# Side-chain changes in a nanobody designed against a DUF4145 protein

The target is a bacterial DUF4145 domain-containing protein.

Target sequence: MNNFERTYFGDSIFSSIGRALTISTRFENGCKMLAVILGLKERPLFENEKKFNGFIKELYRKQLVKDIEKILNSKNDDGHFLHIARQSRNEIVHEFTRGLDAPIDLLPKDEIKNLDSRLIELVENISLGDLFISLILSRLTKEAIPNSQFINNYRNRILEWVMDRTE

Starting nanobody, numbered sequentially along the chain: QVQLVESGGGLVQAGGSLRLSCVVSGSSLSINDFGWYRQAPGKQRELVAAIDRFGDTNYVDSVKGRFTISKDNAKKTVYLQMNSLKPEDTADYFCNLRRKGSFDIDVWGQGTQVTVSS

This is the structural model for those sequences.
């Protein structure tokens, strides 16, 4: 009977989930952009604008798994870190919040700790994929490549941004 | 860059009390686990007390009931309250920050000396 009731603790968790969703969307969009760039490099010569636009629409229509397959030039490999990032994004988007319309405070303490630890793990997985894709996109768009200290701290910065609950 | 700065050590008579402080910069207390460790001369470093990111605590048997670990998220400070001190508590005390995940993060402070005279 407590569904749709807000608590301070629950709000802090939802804030982290929202930021985790944001990083998930960033990873998905990065994969799409890279896959489209690669598809454009392979494009045939087109007779007219209509055929070119159709080709572009098809590139954008692909699912995330297909974008990653194109980036890797290989079929799905569940053990590859980009596919682990995809699976982690899918969990955040489709599964992670199941049942959280009830107050999180009412869950057993161990279940709350497991939820929080799982979110950290999902964000860590996505952040590795995001780093890889972001570096490739920076190279292809002729942006400056970050120094090694920035790269080495990148995933921790994401985790801090997602999980930091100031109060 | 995460840094830990300990303070509060010193010389105290047996039966006395001290409170150690560990000020954390570069990270929040809410995503990290913390511990106080100690190392007496000629001995290995040992865990004294731990507090996880949820506030749950754990203590080595030799300090249970005498030492209390706590934290203040707003001040980014972890404390060790040491009561009923014994000469065998004499050691360098170190604050430690850890975060479990796909890769370990493990940061140590410089330490603060506690000397308990009989």
């Amino acid at each position: 009977m407590n569904n749709f009731e807000r608590t301070y603790f629950g709000d802090s968790i939802f804030s982290s989930i929202g930021r985790a969703l944001t990083i998930s969307t960033r990873f998905e969009n990065g994969c799409k952009m890279l896959a489209v760039i690669l598809g454009l490099k392979e494009r045939p010569l087109f007779e007219n604008e209509k055929k070119f636009n159709g080709f572009i629409k098809e590139l954008y229509r692909k699912q995330l798994v297909k974008d990653i397959e194109k980036i890797l030039n290989s079929k799905n490999d569940d053990g590859h870190f980009l596919h682990i990032a995809r699976q982690s994004r899918n969990e955040i988007v489709h599964e992670f919040t199941r049942g959280l319309d009830a107050p999180i405070d009412l869950l057993p303490k161990d279940e709350i700790k497991n939820l929080d630890s799982r979110l950290i793990e999902l964000v860590e997985n996505i952040s590795l994929g995001d780093l890889f894709i972001s570096l490739i996109l920076s190279r292809l768009t002729k942006e400056a490549i970050p120094n090694s200290q920035f790269i080495n701290n990148y995933r921790n910065r994401i985790l801090e941004w997602v999980m930091d609950r100031t109060e | 860059q995460v840094q830990l700065v300990e303070s509060g050590g010193g010389l105290v008579q047996a039966g006395g009390s001290l409170r150690l402080s560990c000020v954390v910069s570069g990270s929040s207390l809410s995503i990290n686990d913390f511990g106080w460790y100690r190392q007496a001369p000629g001995k290995q470093r040992e865990l004294v007390a731990a507090i996880d990111r949820f506030g749950d605590t754990n203590y080595v048997d030799s300090v249970k009931g005498r030492f209390t670990i706590s934290k203040d998220n707003a001040k980014k400070t972890v404390y060790l309250q040491m009561n009923s001190l014994k000469p065998e508590d004499t050691a360098d005390y170190f604050c430690n920050l850890r975060r479990k995940g796909s890769f370990d993060i493990d940061v140590w402070g410089q330490g603060t000396q506690v000397t308990v005279s009989s």

All structures and binding effects described here are inferred by computation, not measured.

Variant 1. The binder receives S30R in CDR1 and F54L in CDR2. Ser30 only grazes target Met163, Asp164 and Arg165, while Phe54 rests against target Lys113 and Asp116. Computed binding is essentially unchanged, and the starting design remains the incumbent. Arg30 lies against Met163 and hydrogen-bonds to the Glu167 backbone, but also brings its positive charge up to Arg165. Leu54 keeps only the Lys113 contact, and the salt bridges from binder Asp52 to Lys113 and binder Arg53 to Asp116 disappear. Gains and losses may cancel.

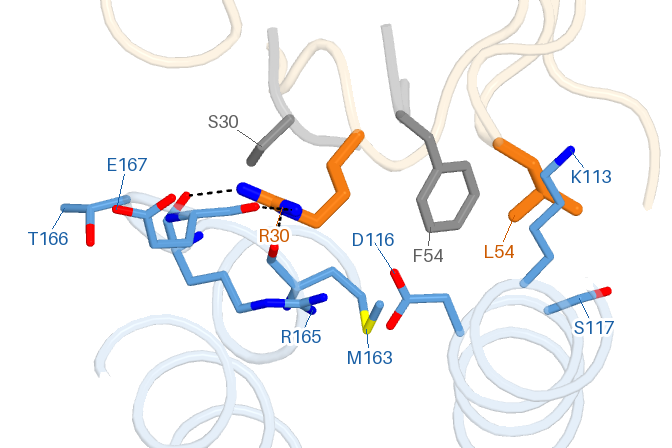
S30R and F54L near target Lys113, Asp116, Met163, Arg165 and Glu167, with old side chains in gray, new ones in orange and target residues in blue. Dashes in these pictures mark polar contacts in a single prediction; some don't hold up in repeat predictions, and the text doesn't count them.

Variant 2. G26L in CDR1 is paired with S102T in CDR3. Gly26 is at the fringe of target Glu160, and Ser102 hydrogen-bonds to target Glu124 through both backbone and side chain. The modelled interface improves, and both changes pass into the new incumbent. Leu26 only brushes target Asn156 and Glu160. Thr102 keeps the backbone bond to Glu124 and directs its hydroxyl to target Asn125, while binder Ser30 gains a hydrogen bond to Asp164. Threonine may suit this polar helical surface by holding its hydroxyl on a more restricted side chain, although neither change is tested alone.

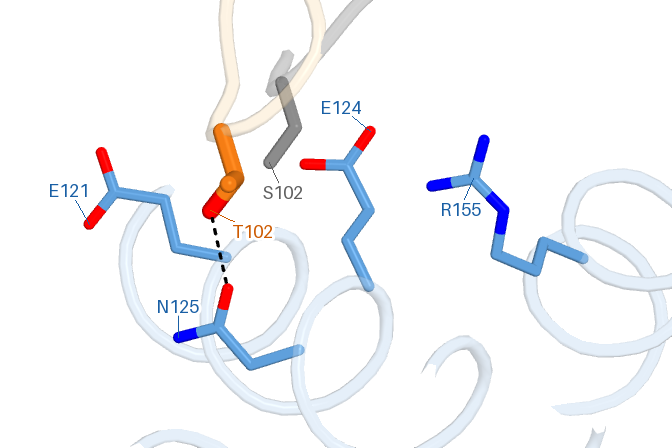
S102T with target Glu121, Glu124, Asn125 and Arg155.

Variant 3. I31Q, D56Y and G101P alter all three binder CDRs. Ile31 sits against target Leu159, Glu160 and Met163, Asp56 forms salt bridges with target Lys109 and Lys113, and Gly101 skims target Glu121 and Glu124. Computed binding goes down sharply, so the incumbent stands. The variant cannot be placed reliably on the target, leaving its contacts unknown. A polar amide at a largely hydrophobic patch, a bulky ring beside the lysines and a stiffened CDR3 are all possible causes.

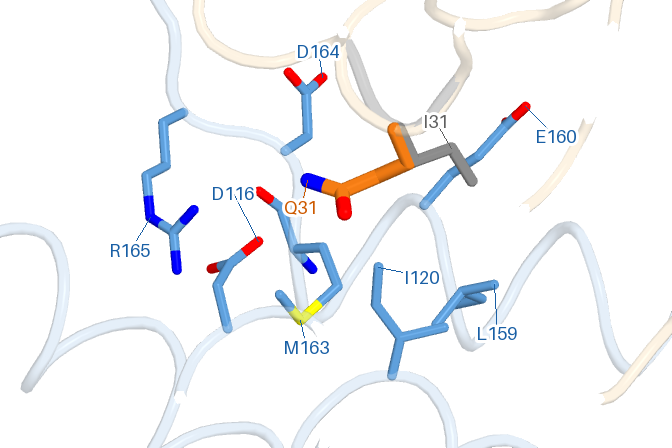
I31Q, laid onto the earlier design's pose, with target Ile120, Leu159, Glu160 and Met163.

Variant 4. The single change F54Y adds a hydroxyl to the binder ring that lies against target Lys113 and Asp116. The modelled interface deteriorates, and Phe54 is retained. Tyr54 preserves both contacts and adds a hydrogen bond to Asp116, so the contacts do not explain the decline. In this arrangement, the new bond may not repay the cost of removing water from the polar groups.

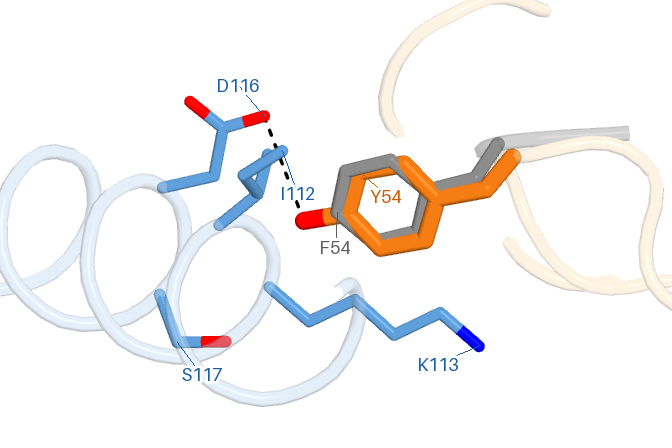
F54Y with target Ile112, Lys113, Asp116 and Ser117.

Variant 5. L26I and D52G replace binder Leu26, in slight contact with target Asn156 and Glu160, and binder Asp52, which forms a salt bridge with target Lys113. There is a large drop in computed binding, and neither change is kept. No dependable binding arrangement emerges. Glycine removes a charge and may loosen CDR2, while isoleucine moves a branch closer to the CDR1 backbone, and the two effects cannot be separated.

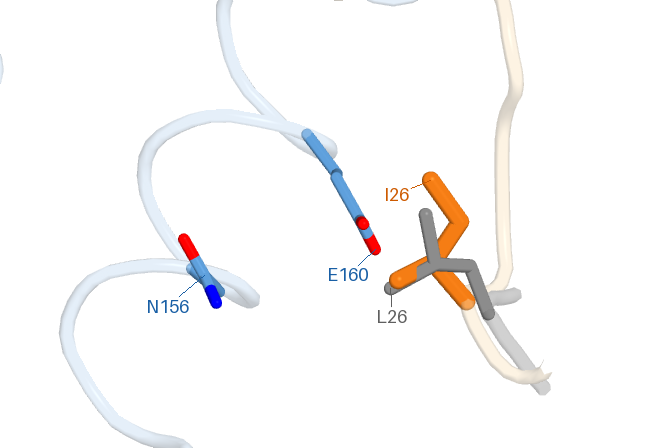
L26I with target Asn156 and Glu160.

Variant 6. F103A removes the CDR3 ring that leans on target Glu124 and Arg155. Computed binding goes down, leaving the incumbent in place. Ala103 makes no lasting contact with the target, and neighbouring Thr102 no longer fits closely against Glu124, although binder Arg53 gains contact with Ser117. The ring probably supplies buried surface that a methyl group cannot, and may also steady the loop.

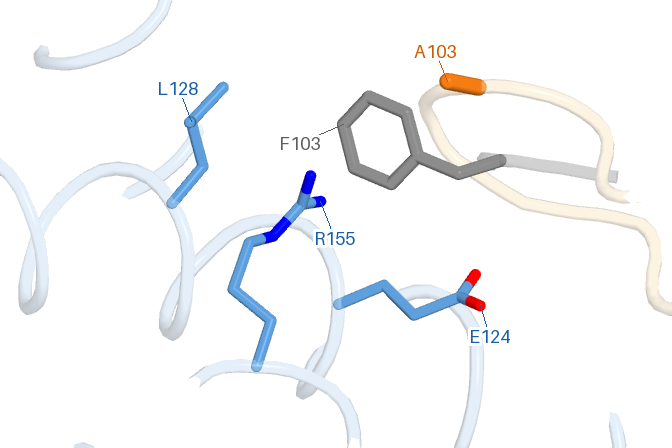
F103A with target Glu124, Leu128 and Arg155.

Variant 7. The binder takes L26Y and D52T. Leu26 lies at the edge of target Asn156 and Glu160, and Asp52 pairs with target Lys113. The modelled interface deteriorates severely, and the incumbent is unchanged. The position of this variant on the target is too uncertain to assign contacts. As in variant 5, the cause could be the loss of Asp52 from CDR2, the replacement of Leu26, or both.

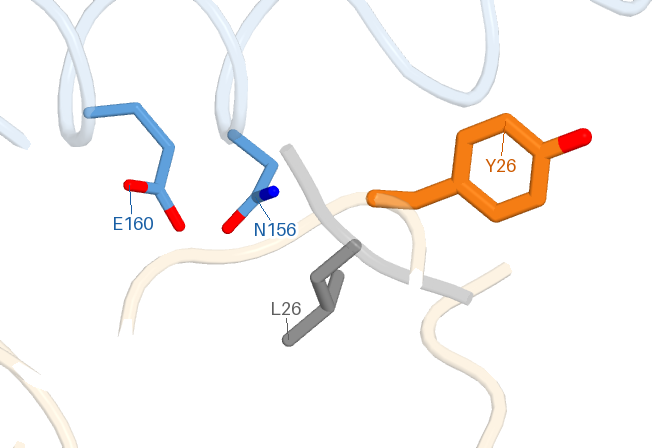
L26Y with target Asn156 and Glu160.

Variant 8. I31W enlarges the CDR1 side chain that meets target Leu159, Glu160 and Met163. With this one change, computed binding goes down steeply, and Ile31 stays. The prediction does not settle on a trustworthy complex. Tryptophan is also hydrophobic, so the likely problem is shape: its broad, rigid indole may not fit the space occupied by a compact, branched side chain.

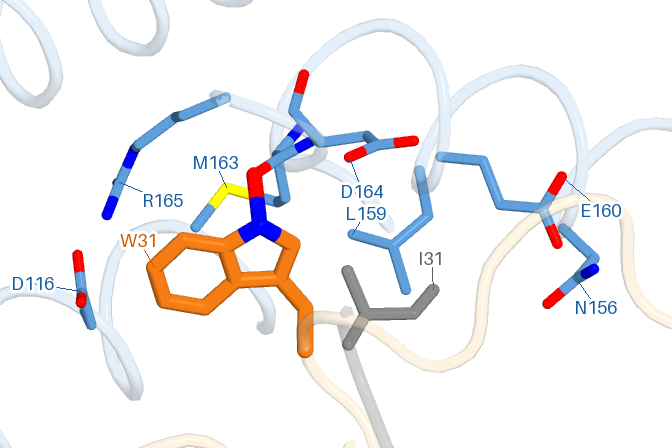
I31W with target Asn156, Leu159, Glu160 and Met163.

Variant 9. N32Y replaces a CDR1 asparagine that has no persistent contact with the target. Computed binding goes up, and this variant becomes the incumbent. Tyr32 lies against target Glu160 and hydrogen-bonds to it. Binder Leu26 and the Ser27 backbone also engage Glu160, and Ser28 meets Asp164. Tyrosine probably helps by offering both a broad surface and a hydrogen-bond donor from a previously idle position. The gain comes despite the loss of several contacts, including the salt bridge from binder Asp52 to Lys113, so that bridge appears dispensable here.

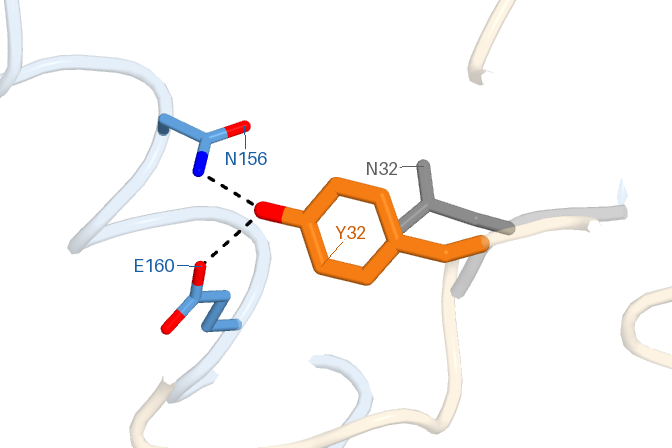
N32Y with target Asn156 and Glu160.

Variant 10. D33P in CDR1 accompanies F54Y. Binder Asp33 has no regular partner on the target, and Phe54 contacts target Lys113 and Asp116. The modelled interface deteriorates greatly, and both changes are set aside. Pro33 also stays clear of the target, and Tyr54 again hydrogen-bonds to Asp116. The binder moves, giving up the contacts of Leu26 and the Ser27 backbone with Glu160 and of Ser28 with Asp164, while its Arg53 approaches the similarly charged target Arg165. Proline may reshape CDR1 in a way that this loop sequence accommodates poorly, but F54Y could share the responsibility.

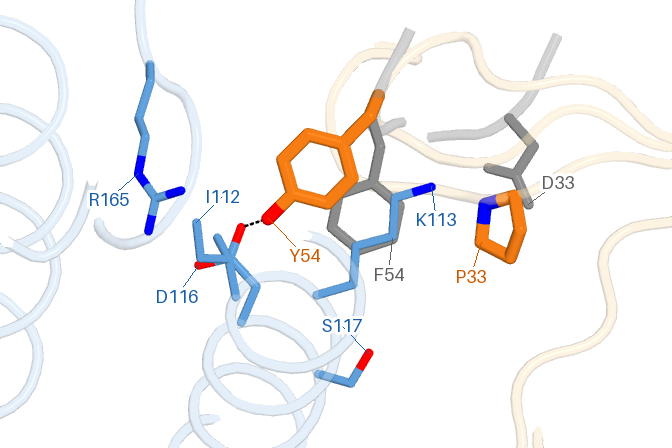
F54Y and D33P with target Lys113, Asp116, Ser117 and Arg165.

Variant 11. The binder changes are S27G, I31L and I105L. Ser27 hydrogen-bonds to target Glu160 through backbone and side chain, Ile31 contacts target Leu159, Glu160 and Met163, and Ile105 in CDR3 just reaches target Asn156. Computed binding goes down by a wide margin, and the incumbent holds. Leu31 keeps the same partners, but Gly27 hardly meets Glu160 and Leu105 loses touch with the target. Binder Leu26 and Ser28 also withdraw from Glu160. A more flexible CDR1 could account for this, though no change is isolated.

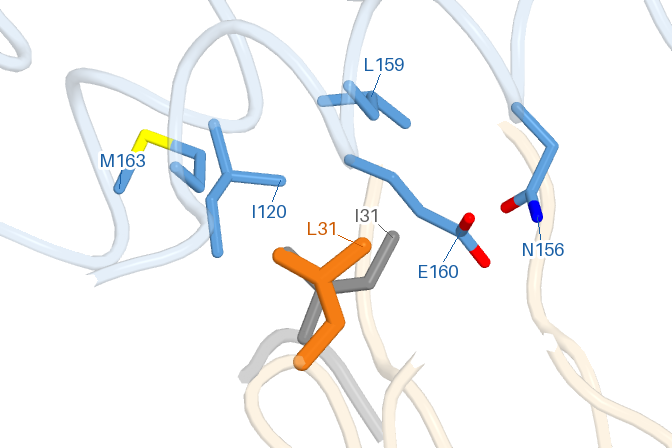
I31L with target Ile120, Leu159, Glu160 and Met163.

Variant 12. L29I is combined with F54Y. Binder Leu29 in CDR1 does not consistently reach the target, whereas Phe54 lies along target Lys113 and Asp116. The modelled interface deteriorates markedly, and neither change is carried forward. Ile29 remains out of contact, and Tyr54 forms its hydrogen bond to Asp116. The same CDR1 contacts with Glu160 and Asp164 are lost as in variant 10. Position 29 may therefore help shape the loop, although F54Y is also present in both cases.

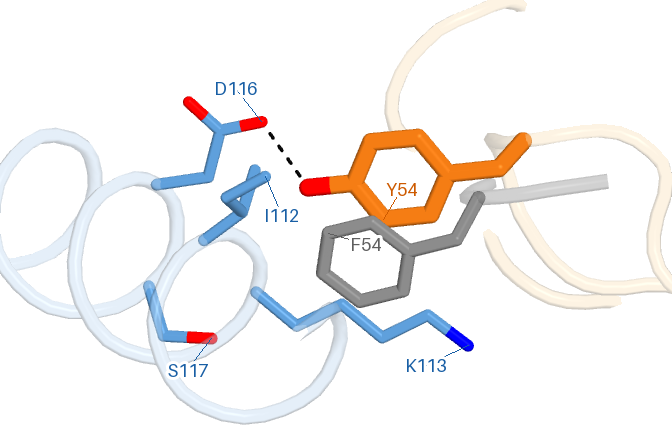
F54Y with target Ile112, Lys113, Asp116 and Ser117.

Variant 13. F54Y and N58D both fall in the binder's CDR2. Phe54 touches target Lys113 and Asp116, and Asn58 has no stable contact. The result is a large fall in computed binding, so the incumbent is retained. Asp58 finds no partner, while Tyr54 now hydrogen-bonds to target Ser117 and the Lys113 backbone. Binder Arg53 loses its salt bridge to Asp116, and Ser28 its hydrogen bond to Asp164. The new bonds may be a poor exchange for those lost.

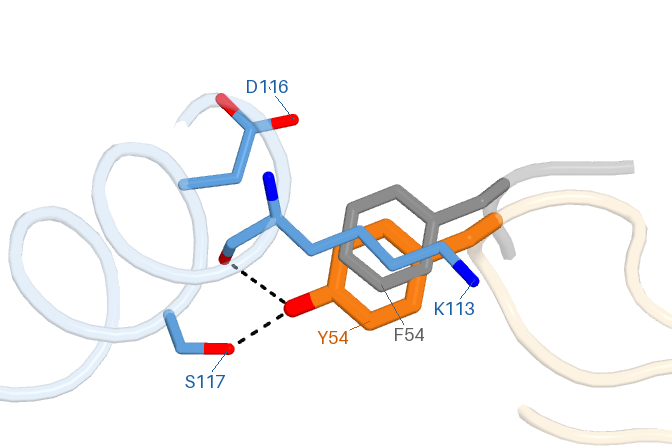
F54Y with target Lys113, Asp116 and Ser117.

Variant 14. Y32N, R53K and R99G are introduced together. Binder Tyr32 hydrogen-bonds to target Glu160, Arg53 forms a salt bridge with target Asp116 and contacts Ser117 and Ile120, and Arg99 in CDR3 pairs with target Glu124. Computed binding goes down heavily, and all three changes are discarded. No credible placement is found. Y32N undoes the gain of variant 9, and the damage may be compounded by glycine removing a charge pair and lysine offering fewer hydrogen-bonding options than arginine.

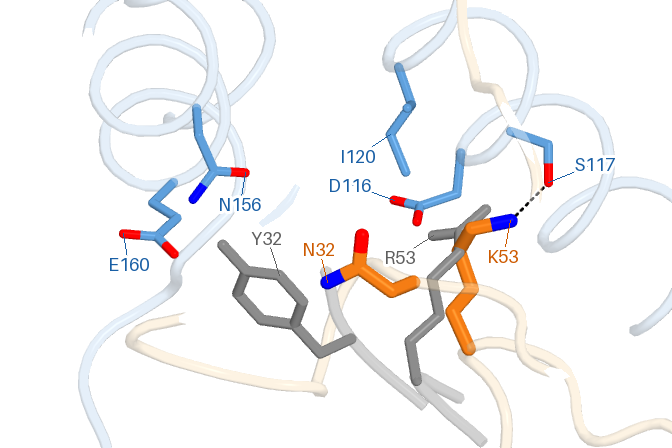
R53K and Y32N with target Asp116, Ser117, Ile120, Asn156 and Glu160.

Variant 15. The binder carries I31S, F54L and R99M. Ile31 covers target Leu159, Glu160 and Met163, Phe54 meets target Lys113 and Asp116, and Arg99 forms a salt bridge with target Glu124. The modelled interface deteriorates drastically, and the incumbent stays. How this variant would sit on the target is unresolved. F54L appears in variant 1 without a net penalty, so the likelier causes are the lost hydrophobic bulk at position 31 and the lost charge at position 99.

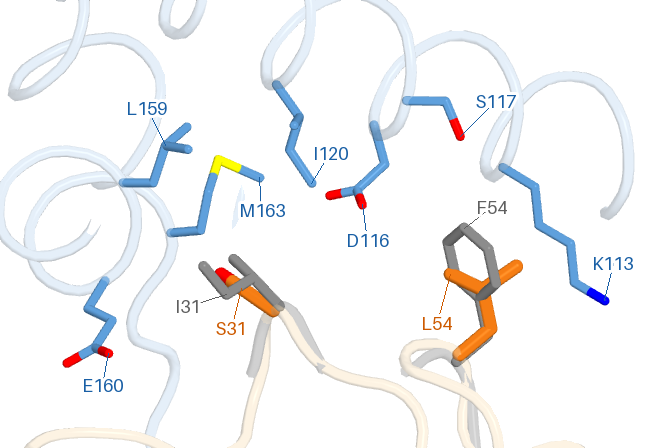
I31S and F54L, laid onto the earlier design's pose, with target Lys113, Asp116, Leu159, Glu160 and Met163.

Variant 16. The changes are I31V, D56T and F103Y. Binder Ile31 contacts target Leu159, Glu160 and Met163, Asp56 pairs with target Lys109 and Lys113, and Phe103 rests against target Arg155, Asn156 and Leu159. Computed binding holds roughly level, and the incumbent is not replaced. Val31 fits against target Ile120, Leu159 and Met163. Thr56 gives up the salt bridges, while Tyr103 lies against Glu124 and Arg155 and hydrogen-bonds to Asn156. Keeping a compact branched residue at 31 and a ring at 103 probably preserves the fit, and the new contacts may offset the lost charge pairs.

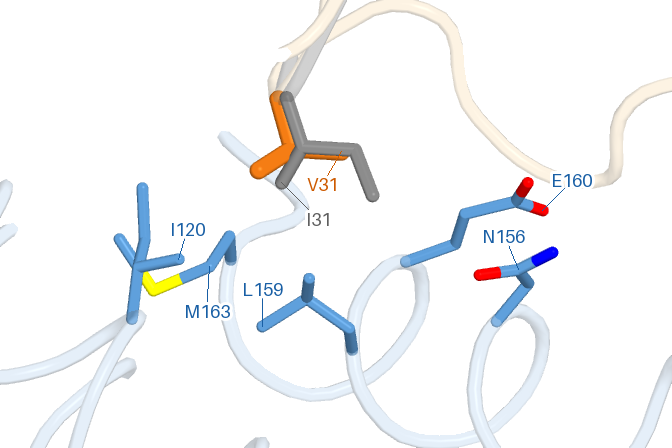
I31V with target Ile120, Leu159, Glu160 and Met163.

Variant 17. S27Y, D33P and F54Y are made together. Binder Ser27 hydrogen-bonds to target Glu160, Asp33 has no consistent contact, and Phe54 lies against target Lys113 and Asp116. The modelled interface improves, and the new incumbent keeps all three changes. Tyr27 only grazes target Asn156, Pro33 remains off the target, and Tyr54 hydrogen-bonds to Asp116. The binder settles into a different position, with Leu26 against target Asn152, Ser28 hydrogen-bonded to Glu160 and Ser30 to Asp164. Only S27Y separates this variant from variant 10, so it accounts for the reversal in this background. Since Tyr27 makes so little contact, it probably acts through the shape or placement of CDR1.

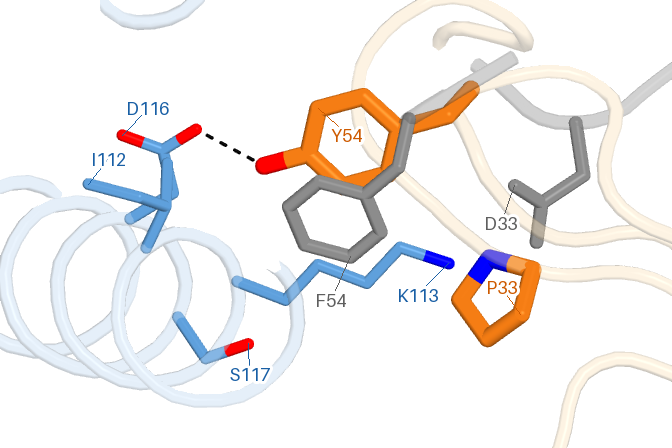
F54Y and D33P with target Ile112, Lys113, Asp116 and Ser117.

Variant 17 is the best design overall, carrying G26L, S27Y, N32Y, D33P, F54Y and S102T. Its computed binding is far above that of the starting design, and its interface is predicted with confidence.

Final sequence: QVQLVESGGGLVQAGGSLRLSCVVSLYSLSIYPFGWYRQAPGKQRELVAAIDRYGDTNYVDSVKGRFTISKDNAKKTVYLQMNSLKPEDTADYFCNLRRKGTFDIDVWGQGTQVTVSS

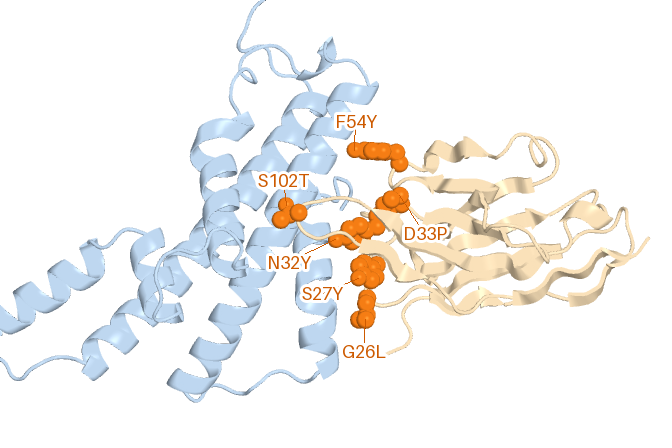
The whole final complex, with the target in pale blue, the binder in pale orange and side chains that differ from the start as orange spheres.

In CDR1, the predictions favor a compact, branched hydrophobic residue at binder position 31, against target Ile120, Leu159 and Met163. Isoleucine serves, valine appears tolerated, and tryptophan should be avoided. Tyrosine is favored at 32, where in the final model it has moved from target Glu160 to lie against Leu159 and hydrogen-bond to Glu124. Binder Leu26 meets target Asn152 and Asn156, and the small hydroxyl side chains of Ser28 and Ser30 bond to the acidic Glu160 and Asp164.

In CDR2 and CDR3, the favored design complements the target's charges. Binder Asp52 and Asp56 face target Lys113, with Asp56 also reaching Lys109, while binder Arg53 and Arg99 pair with target Asp116 and Glu124. None of these charges is tested alone, and the Asp56 bridges can be lost without a net penalty when other changes accompany the loss. Binder Thr102 hydrogen-bonds to target Glu121 and Asn125. Position 103 favors an aromatic ring, with Phe103 finally lying against the hydrophobic target residues Phe81, Ile84 and Leu128.

The predictions argue against trimming that ring, and caution against combinations that remove Asp52 or Arg99 or make position 31 polar. An extra hydrogen bond is not enough to justify a change: Tyr54 lowers computed binding when introduced alone and is favored only together with Tyr27 and Pro33, so those three are best carried as a set.